The starting design is a helical minibinder that lays its second and third helices against a mostly helical face of a phage tail assembly protein from Paenibacillaceae.

Target: MENYTLLRPIDFEGERVTEISYDLESLNGGDMLAIERQFLNTSNGNQYIMVKETTKEFQVYVLAKAAGKPVEFFFALKAQDFSQLTMRVNNFFIEAELATMAQAEQQS

Starting design: SEEEEFEEIVEEISEKVKELAEKVKSPAIGELILYYFDVIAENVREDGLDPEDAEDLLEQMYEFLEKAVEKFQ

Folding the sequences together gives this model.
């Protein structure tokens, strides 16, 4: 469970929001499939295999699932907080990729 | 201009990422961190942050990469 304190608090649905709790580690395979379905309407790039995980839209879908908040909440954040939170999702995926590569090299 | 300041910041931090990539033991990991930094720099450019805020974010990214490489090499 992670907690992020907003640098620029916002009012969302009539309530003042100063912090966000989210749990990226709690996402399971079903969550990831749901996130991917949600994303499929937005990108058809022929890019590196990690392309969708590095797009802001995909990262927002991940945050919404991990925080139990609507996607619209994350699009309402001020730019600095939006960038900070999407960067945390990006780092989560990068670290997982590095761990996978390190394990593969150990198993030779 | 702010665009010029941002590009100078990206260039400076990119040099640090290149140095990190050169000292990692795995060439594949080195290439991965170079690729990720380029993608992240473009994403940060699209966010439209003031140069000071963009610099803070990109330095946080560099520090993350440095720690992650040390953890997994």
């Amino acid at each position: 469970m992670e907690n992020y304190t907003l640098l620029r608090p916002i009012d969302f649905e009539g309530e003042r929001v100063t912090e966000i709790s989210y749990d990226l580690e709690s996402l399971n395979g079903g969550d990831m499939l749901a996130i991917e379905r949600q994303f499929l309407n937005t990108s058809n790039g022929n890019q590196y295999i990690m392309v969708k995980e590095t797009t802001k839209e995909f990262q927002v879908y991940v945050l919404a699932k991990a925080a139990g908040k609507p996607v619209e909440f994350f699009f309402a954040l001020k730019a600095q907080d939006f960038s900070q939170l999407t960067m945390r999702v990006n780092n989560f995926f990068i670290e997982a990729e590095l761990a996978t590569m390190a394990q593969a090299e150990q198993q030779s | 201009s702010e665009e010029e300041e941002f590009e100078e910041i990206v260039e400076e931090i990119s040099e640090k990422v290149k140095e990190l990539a050169e000292k990692v033991k795995s060439p594949a990991i080195g290439e991965l961190i170079l690729y990720y930094f380029d993608v992240i720099a473009e994403n940060v450019r699209e966010d439209g942050l003031d140069p000071e805020d963009a610099e803070d974010l990109l330095e946080q990214m560099y520090e993350f990469l440095e720690k992650a490489v040390e953890k997994f090499q």

All structures here are computed, and so is every judgement of whether binding rises, falls or holds; nothing is measured.

In the middle of the interface, the binder's Ile40, Leu57 and Met61 gather around target Met87, while Tyr36 and Phe64 meet target Ile94. At one end, binder Asp47 forms a salt bridge with target Lys56. At the other, binder Ile29, Leu32 and Phe72 cover target Leu98. This design is the first baseline, and each round is made from the current baseline and compared with it.

We begin with V39I, which is predicted to bind as strongly as the baseline. Both side chains rest against target Thr54 from helix 2. The extra carbon finds no new partner, and Val39 stays.

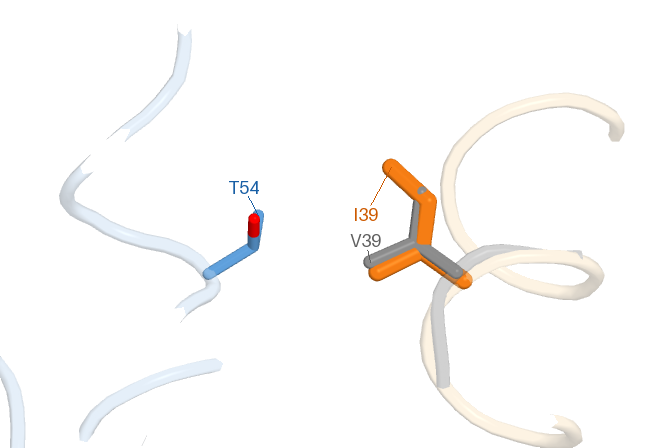
V39I beside target Thr54, with the old side chain in gray, the new one in orange and target residues in blue. Here and below, any dashes link polar atoms that lie close in one sampled model; some don't hold up in repeat predictions, and the text doesn't count them.

Next, L49Y is modelled as weaker than the baseline. Leu49, in the loop between helices 2 and 3, touches target Ala79 and Gln80. Tyrosine adds hydrogen bonds to their backbone and to target Ser83, but binder Asn43 loses its bond to the backbone of target Thr54. The larger ring may unsettle its neighbours, so new hydrogen bonds need not mean a net gain.

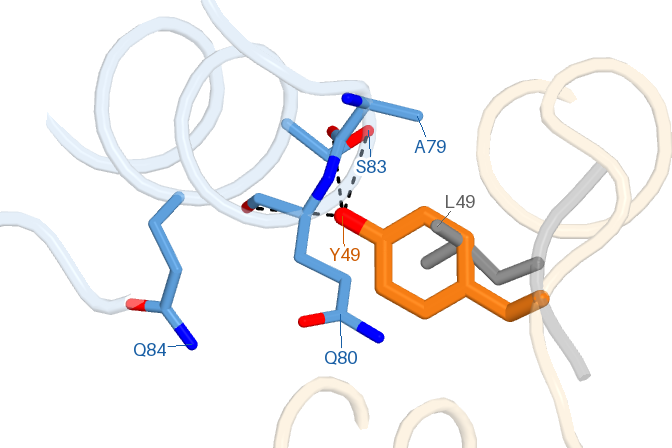
L49Y with target Ala79, Gln80, Ser83 and Gln84.

If we introduce A28G+F64Y, we can expect looser binding. On helix 3, Tyr64 hydrogen-bonds to target Glu95 and the backbone of Asn91, but gives up phenylalanine's contact with target Ile94. Position 28 only grazes the target either way, though glycine could destabilize helix 2. The round cannot separate these effects.

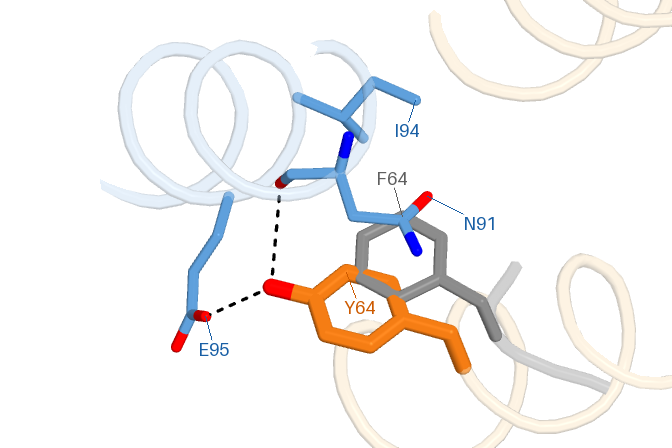
F64Y with target Asn91, Ile94 and Glu95.

Under Y35M, the computed interaction is essentially unaffected. Binder Tyr35 merely brushes target Val51, and methionine brushes Met50 instead, which suggests a peripheral position on helix 2.

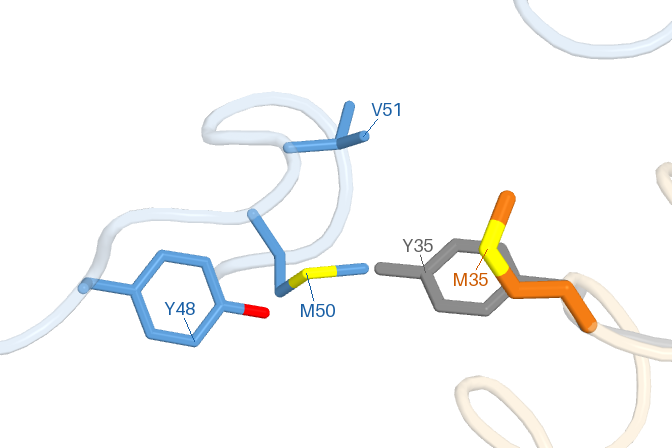
Y35M near target Tyr48, Met50 and Val51.

For Y35R+F64Y, the binding outlook is likely neutral. Arg35 finds no stable partner, and Tyr64 again trades target Ile94 for a hydrogen bond to Glu95. Since Tyr64 is tolerated here, Gly28 becomes the likelier cause of the earlier loss, although it has not been tested alone.

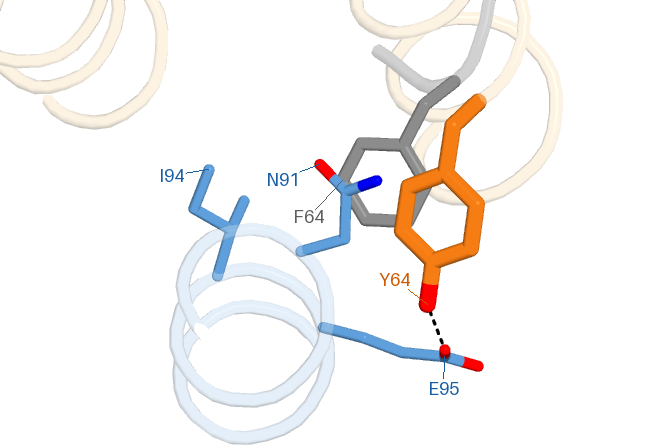
F64Y alongside target Asn91, Ile94 and Glu95.

With L32D+Y35L applied, predicted binding is reduced. Leu32, on helix 2, lies against target Glu97, Leu98 and Met101. Aspartate keeps only Met101 and puts a negative charge beside Glu97, while binder Ile29 also leaves target Leu98. Leu35 makes no lasting contact, so repulsion and lost packing around position 32 are the more plausible explanation.

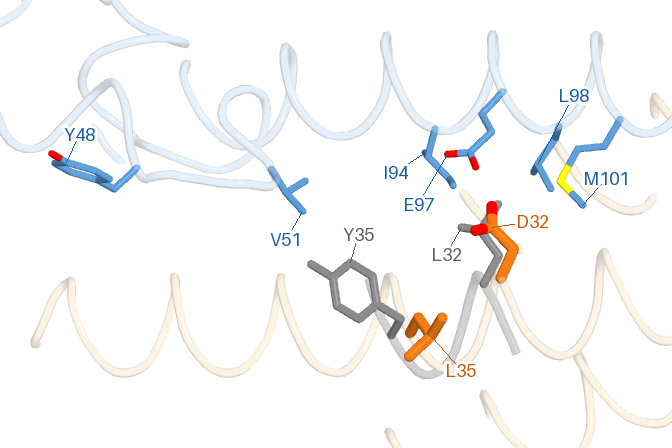
L32D+Y35L with target Tyr48, Val51, Ile94, Glu97, Leu98 and Met101.

The Y35G variant is expected to bind about as well as the baseline. Removing the side chain costs only the glancing contact with target Val51 and reshuffles some contacts elsewhere, so position 35 appears to contribute little. The starting design remains the baseline.

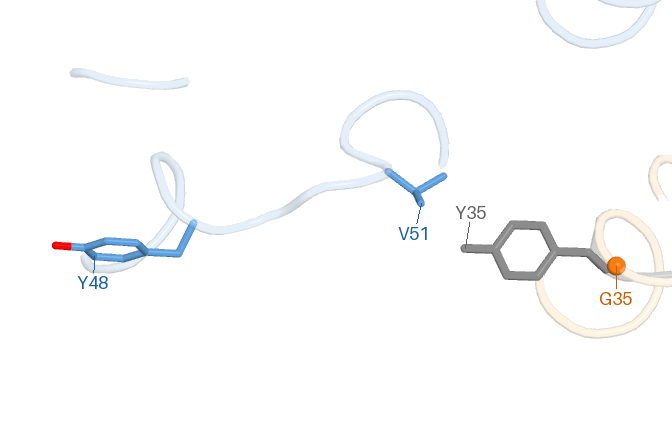
Y35G near target Tyr48 and Val51.

Against that baseline, M61Q is computed to be stronger. Glutamine on helix 3 keeps methionine's contact with target Met87 and adds a hydrogen bond to target Asn91. Neighbouring binder Gln60 now bonds to target Gln84, though some packing is lost elsewhere. A long side chain with an amide tip seems to suit a spot where nonpolar and polar surfaces meet. M61Q is carried forward.

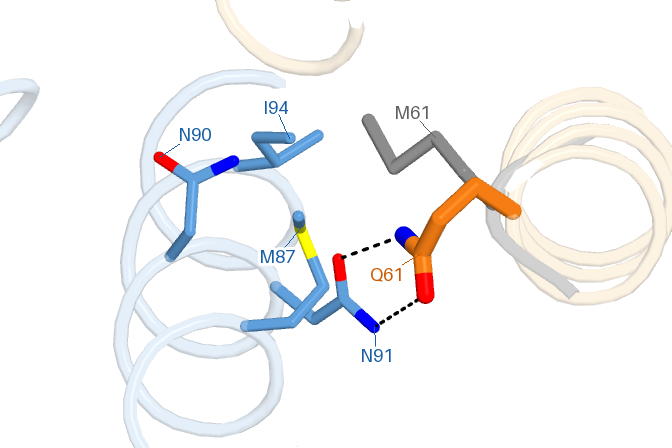
M61Q with target Met87, Asn90, Asn91 and Ile94.

Introducing D47L gives much looser binding in the prediction. Asp47, on helix 2, pairs with target Lys56 and hydrogen-bonds to Ser83. Leucine can do neither and simply leans on Ser83. Binder Asn43 also loses its bond to target Thr54, and Leu57 slips off target Met87. The carboxylate probably anchors this end of the interface, so it stays.

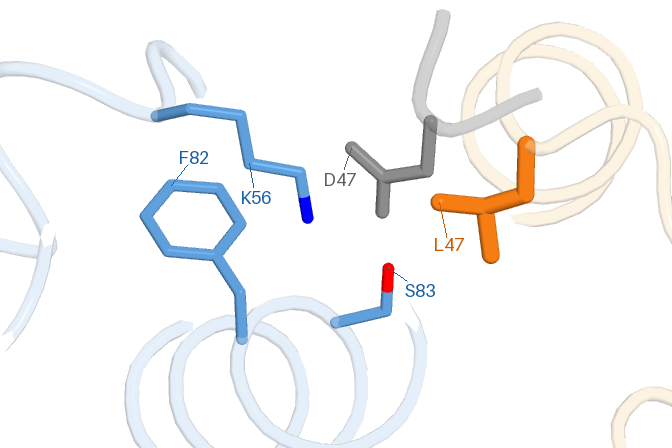
D47L with target Lys56, Phe82 and Ser83.

Under F72Y, interaction with the target is predicted to be favoured. Near the end of helix 3, the ring still covers target Glu95, Leu98 and Ala99, and it regains Ala102, which the baseline no longer reaches. The hydroxyl may suit a site bordered by glutamate, but these small contact changes do not fully explain the gain. F72Y joins the baseline.

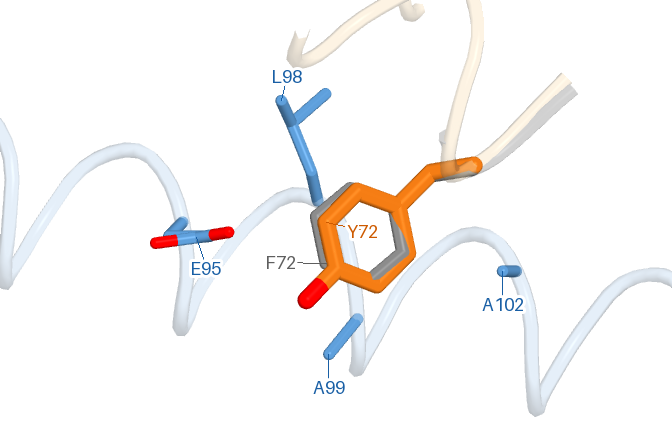
F72Y with target Glu95, Leu98, Ala99 and Ala102.

The outlook for N43H is probably neutral. Like asparagine, histidine at this helix 2 position hydrogen-bonds to the backbone of target Thr54 and lies against Lys56, although a bond from the binder's backbone to Lys56 disappears. Both side chains can donate a hydrogen bond, which may be what counts. Asn43 is retained.

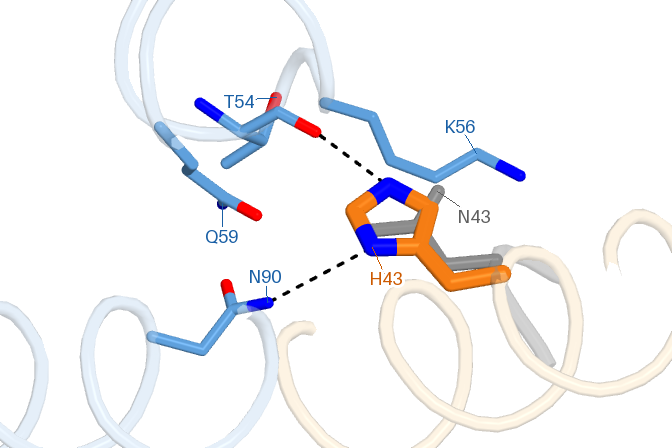
N43H with target Thr54, Lys56, Gln59 and Asn90.

With D53Y+D56E, modelled binding is enhanced. On helix 3, Asp53 touches only target Gln80. Tyrosine keeps that contact, bonds to the Gln80 backbone and reaches Leu7 in a target loop. Binder position 56 has no steady partner before or after, and binder Ser26 loses its bond to target Glu105. The ring's wider coverage is the likelier benefit, but neither substitution is tested alone, and both enter the baseline.

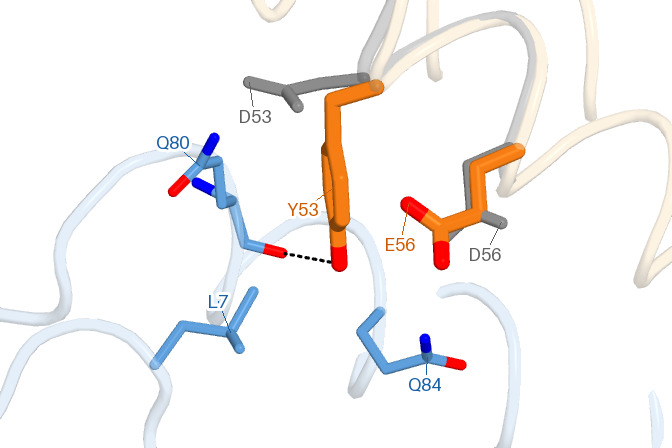
D53Y+D56E with target Leu7, Gln80 and Gln84.

The Q60S variant is predicted to bind less strongly than this baseline. Gln60 extends from helix 3 to hydrogen-bond with target Gln84 and lie against Met87. Serine holds neither contact, presumably because it is too short, so Gln60 stays.

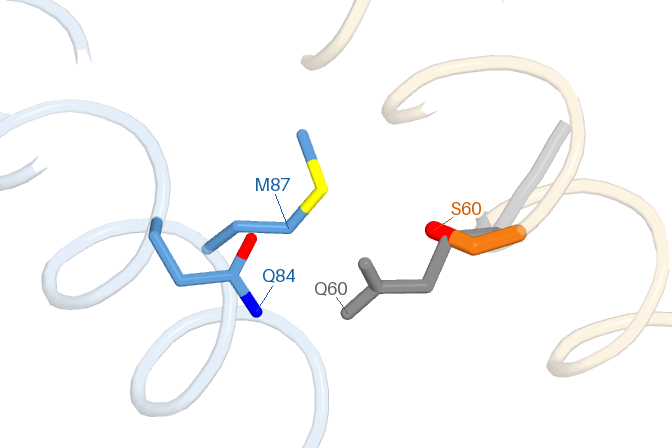
Q60S with target Gln84 and Met87.

Compared with the baseline, L32R is computed to be equivalent. Arginine gives up target Leu98 but touches Met101 and forms a salt bridge with Glu97. The favourable charge may repay the lost packing, which aspartate here could not do. With no net gain, Leu32 is kept.

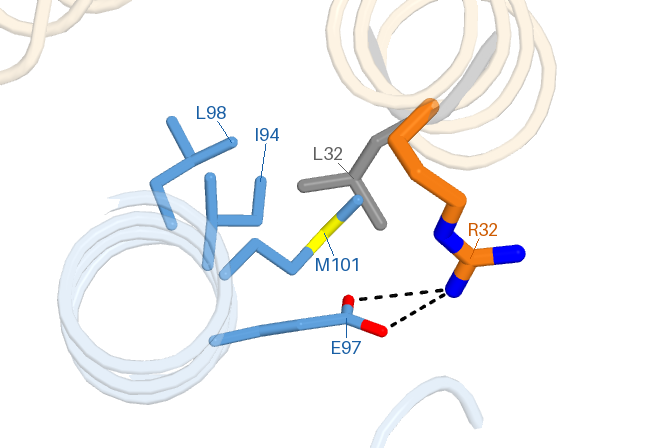
L32R with target Ile94, Glu97, Leu98 and Met101.

If we introduce Y36R, we can expect steady binding. Tyr36 touches target Ile94 and hydrogen-bonds to Glu97. Arginine keeps the Ile94 contact, forms a salt bridge with Glu97 and bonds to target Asn90. The cost of ordering a flexible, charged side chain may offset these additions, and the baseline is unchanged.

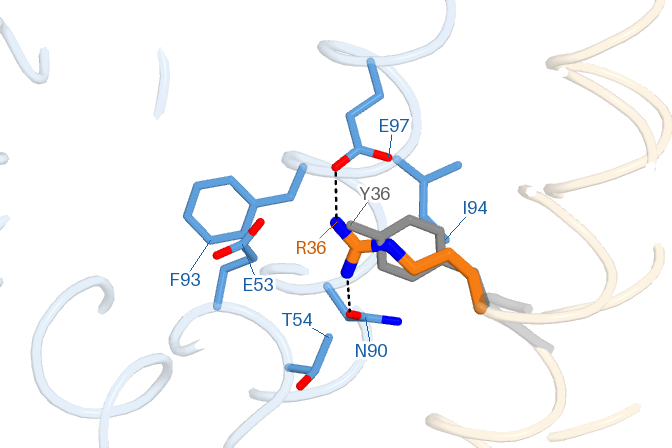
Y36R with target Glu53, Thr54, Asn90, Phe93, Ile94 and Glu97.

Under Y72H, the modelled interaction is about the same. In the current baseline, Tyr72 hydrogen-bonds to target Glu95. Histidine keeps that bond and the contacts with target Leu98 and Ala99, but no longer reaches Ala102. This suggests that a ring with a polar group matters more than reach. Tyr72 remains.

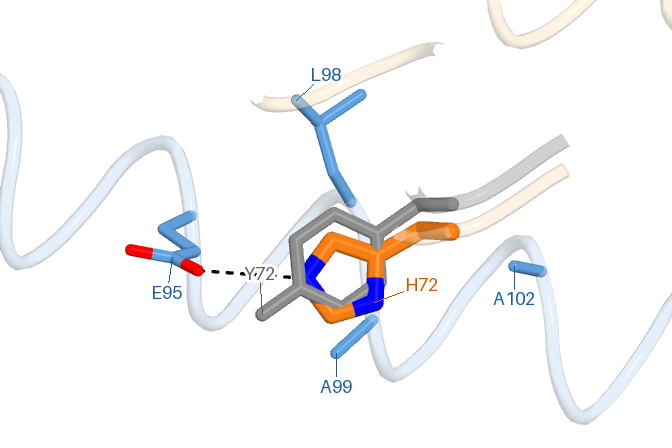
Y72H with target Glu95, Leu98, Ala99 and Ala102.

For I40V, binding is likely to hold level. Valine still meets target Met87 and Asn90 from helix 2, so isoleucine's extra carbon appears dispensable. The substitution is not adopted.

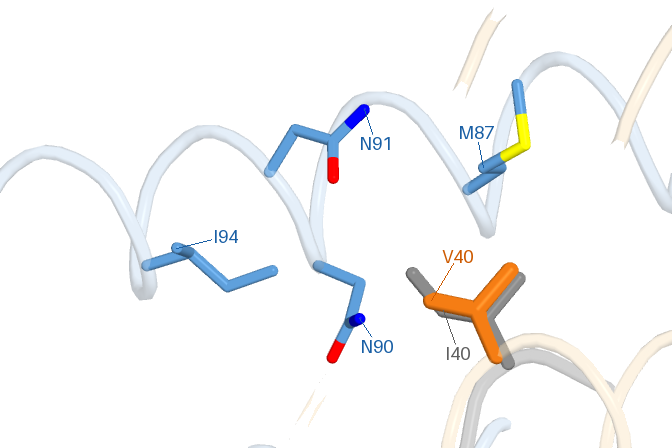
I40V with target Met87, Asn90, Asn91 and Ile94.

With N43D applied, binding is predicted to fall. Aspartate loses the hydrogen bonds to target Thr54 and Lys56 and only skims Lys56 and Asn90. Binder Glu46 also loses its salt bridge with target Lys56. Although a nearby lysine might seem to invite an acid, aspartate cannot donate a hydrogen bond as asparagine and histidine can, and it may crowd the negative charges of binder Glu46 and Asp47. Asn43 stays.

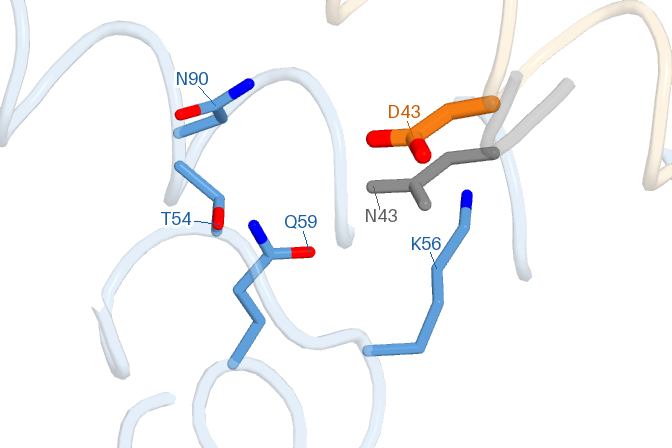
N43D with target Thr54, Lys56, Gln59 and Asn90.

The best design overall carries D53Y+D56E+M61Q+F72Y. It is predicted to bind far more strongly than the starting design, with a confidently modelled interface.

Final design: SEEEEFEEIVEEISEKVKELAEKVKSPAIGELILYYFDVIAENVREDGLDPEYAEELLEQQYEFLEKAVEKYQ

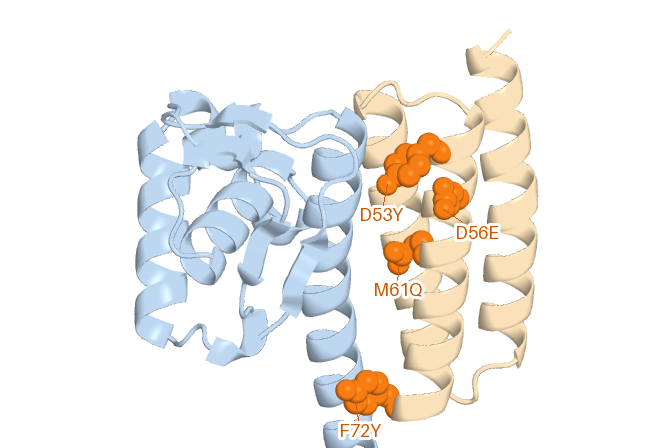
The whole final complex, with the target in pale blue, the binder in pale orange and the side chains that differ from the start as orange spheres.

For this target, the predictions favour nonpolar coverage of its Met87, Ile94 and Leu98, supported by well-placed polar groups. On binder helix 2, they favour aspartate at 47 for target Lys56 and Ser83, and a hydrogen-bond donor at 43 for the target Thr54 backbone. Valine and isoleucine both serve at 39 and 40. Near target Glu97, position 32 accepts leucine or arginine and position 36 tyrosine or arginine, while 35 is largely free to vary.

On helix 3, the predictions favour glutamines at 60 and 61, long enough to touch target Met87 while bonding to Gln84 and Asn91. They also favour a polar ring at 72 beside target Glu95 and Leu98, and probably tyrosine at 53, reaching target Leu7. Above all, they argue against replacing the binder's Asp47 with a hydrophobic residue. They also disfavour an acid at 43, a bulky ring at 49 and a short side chain at 60, and, less certainly, an acid at 32 or glycine at 28.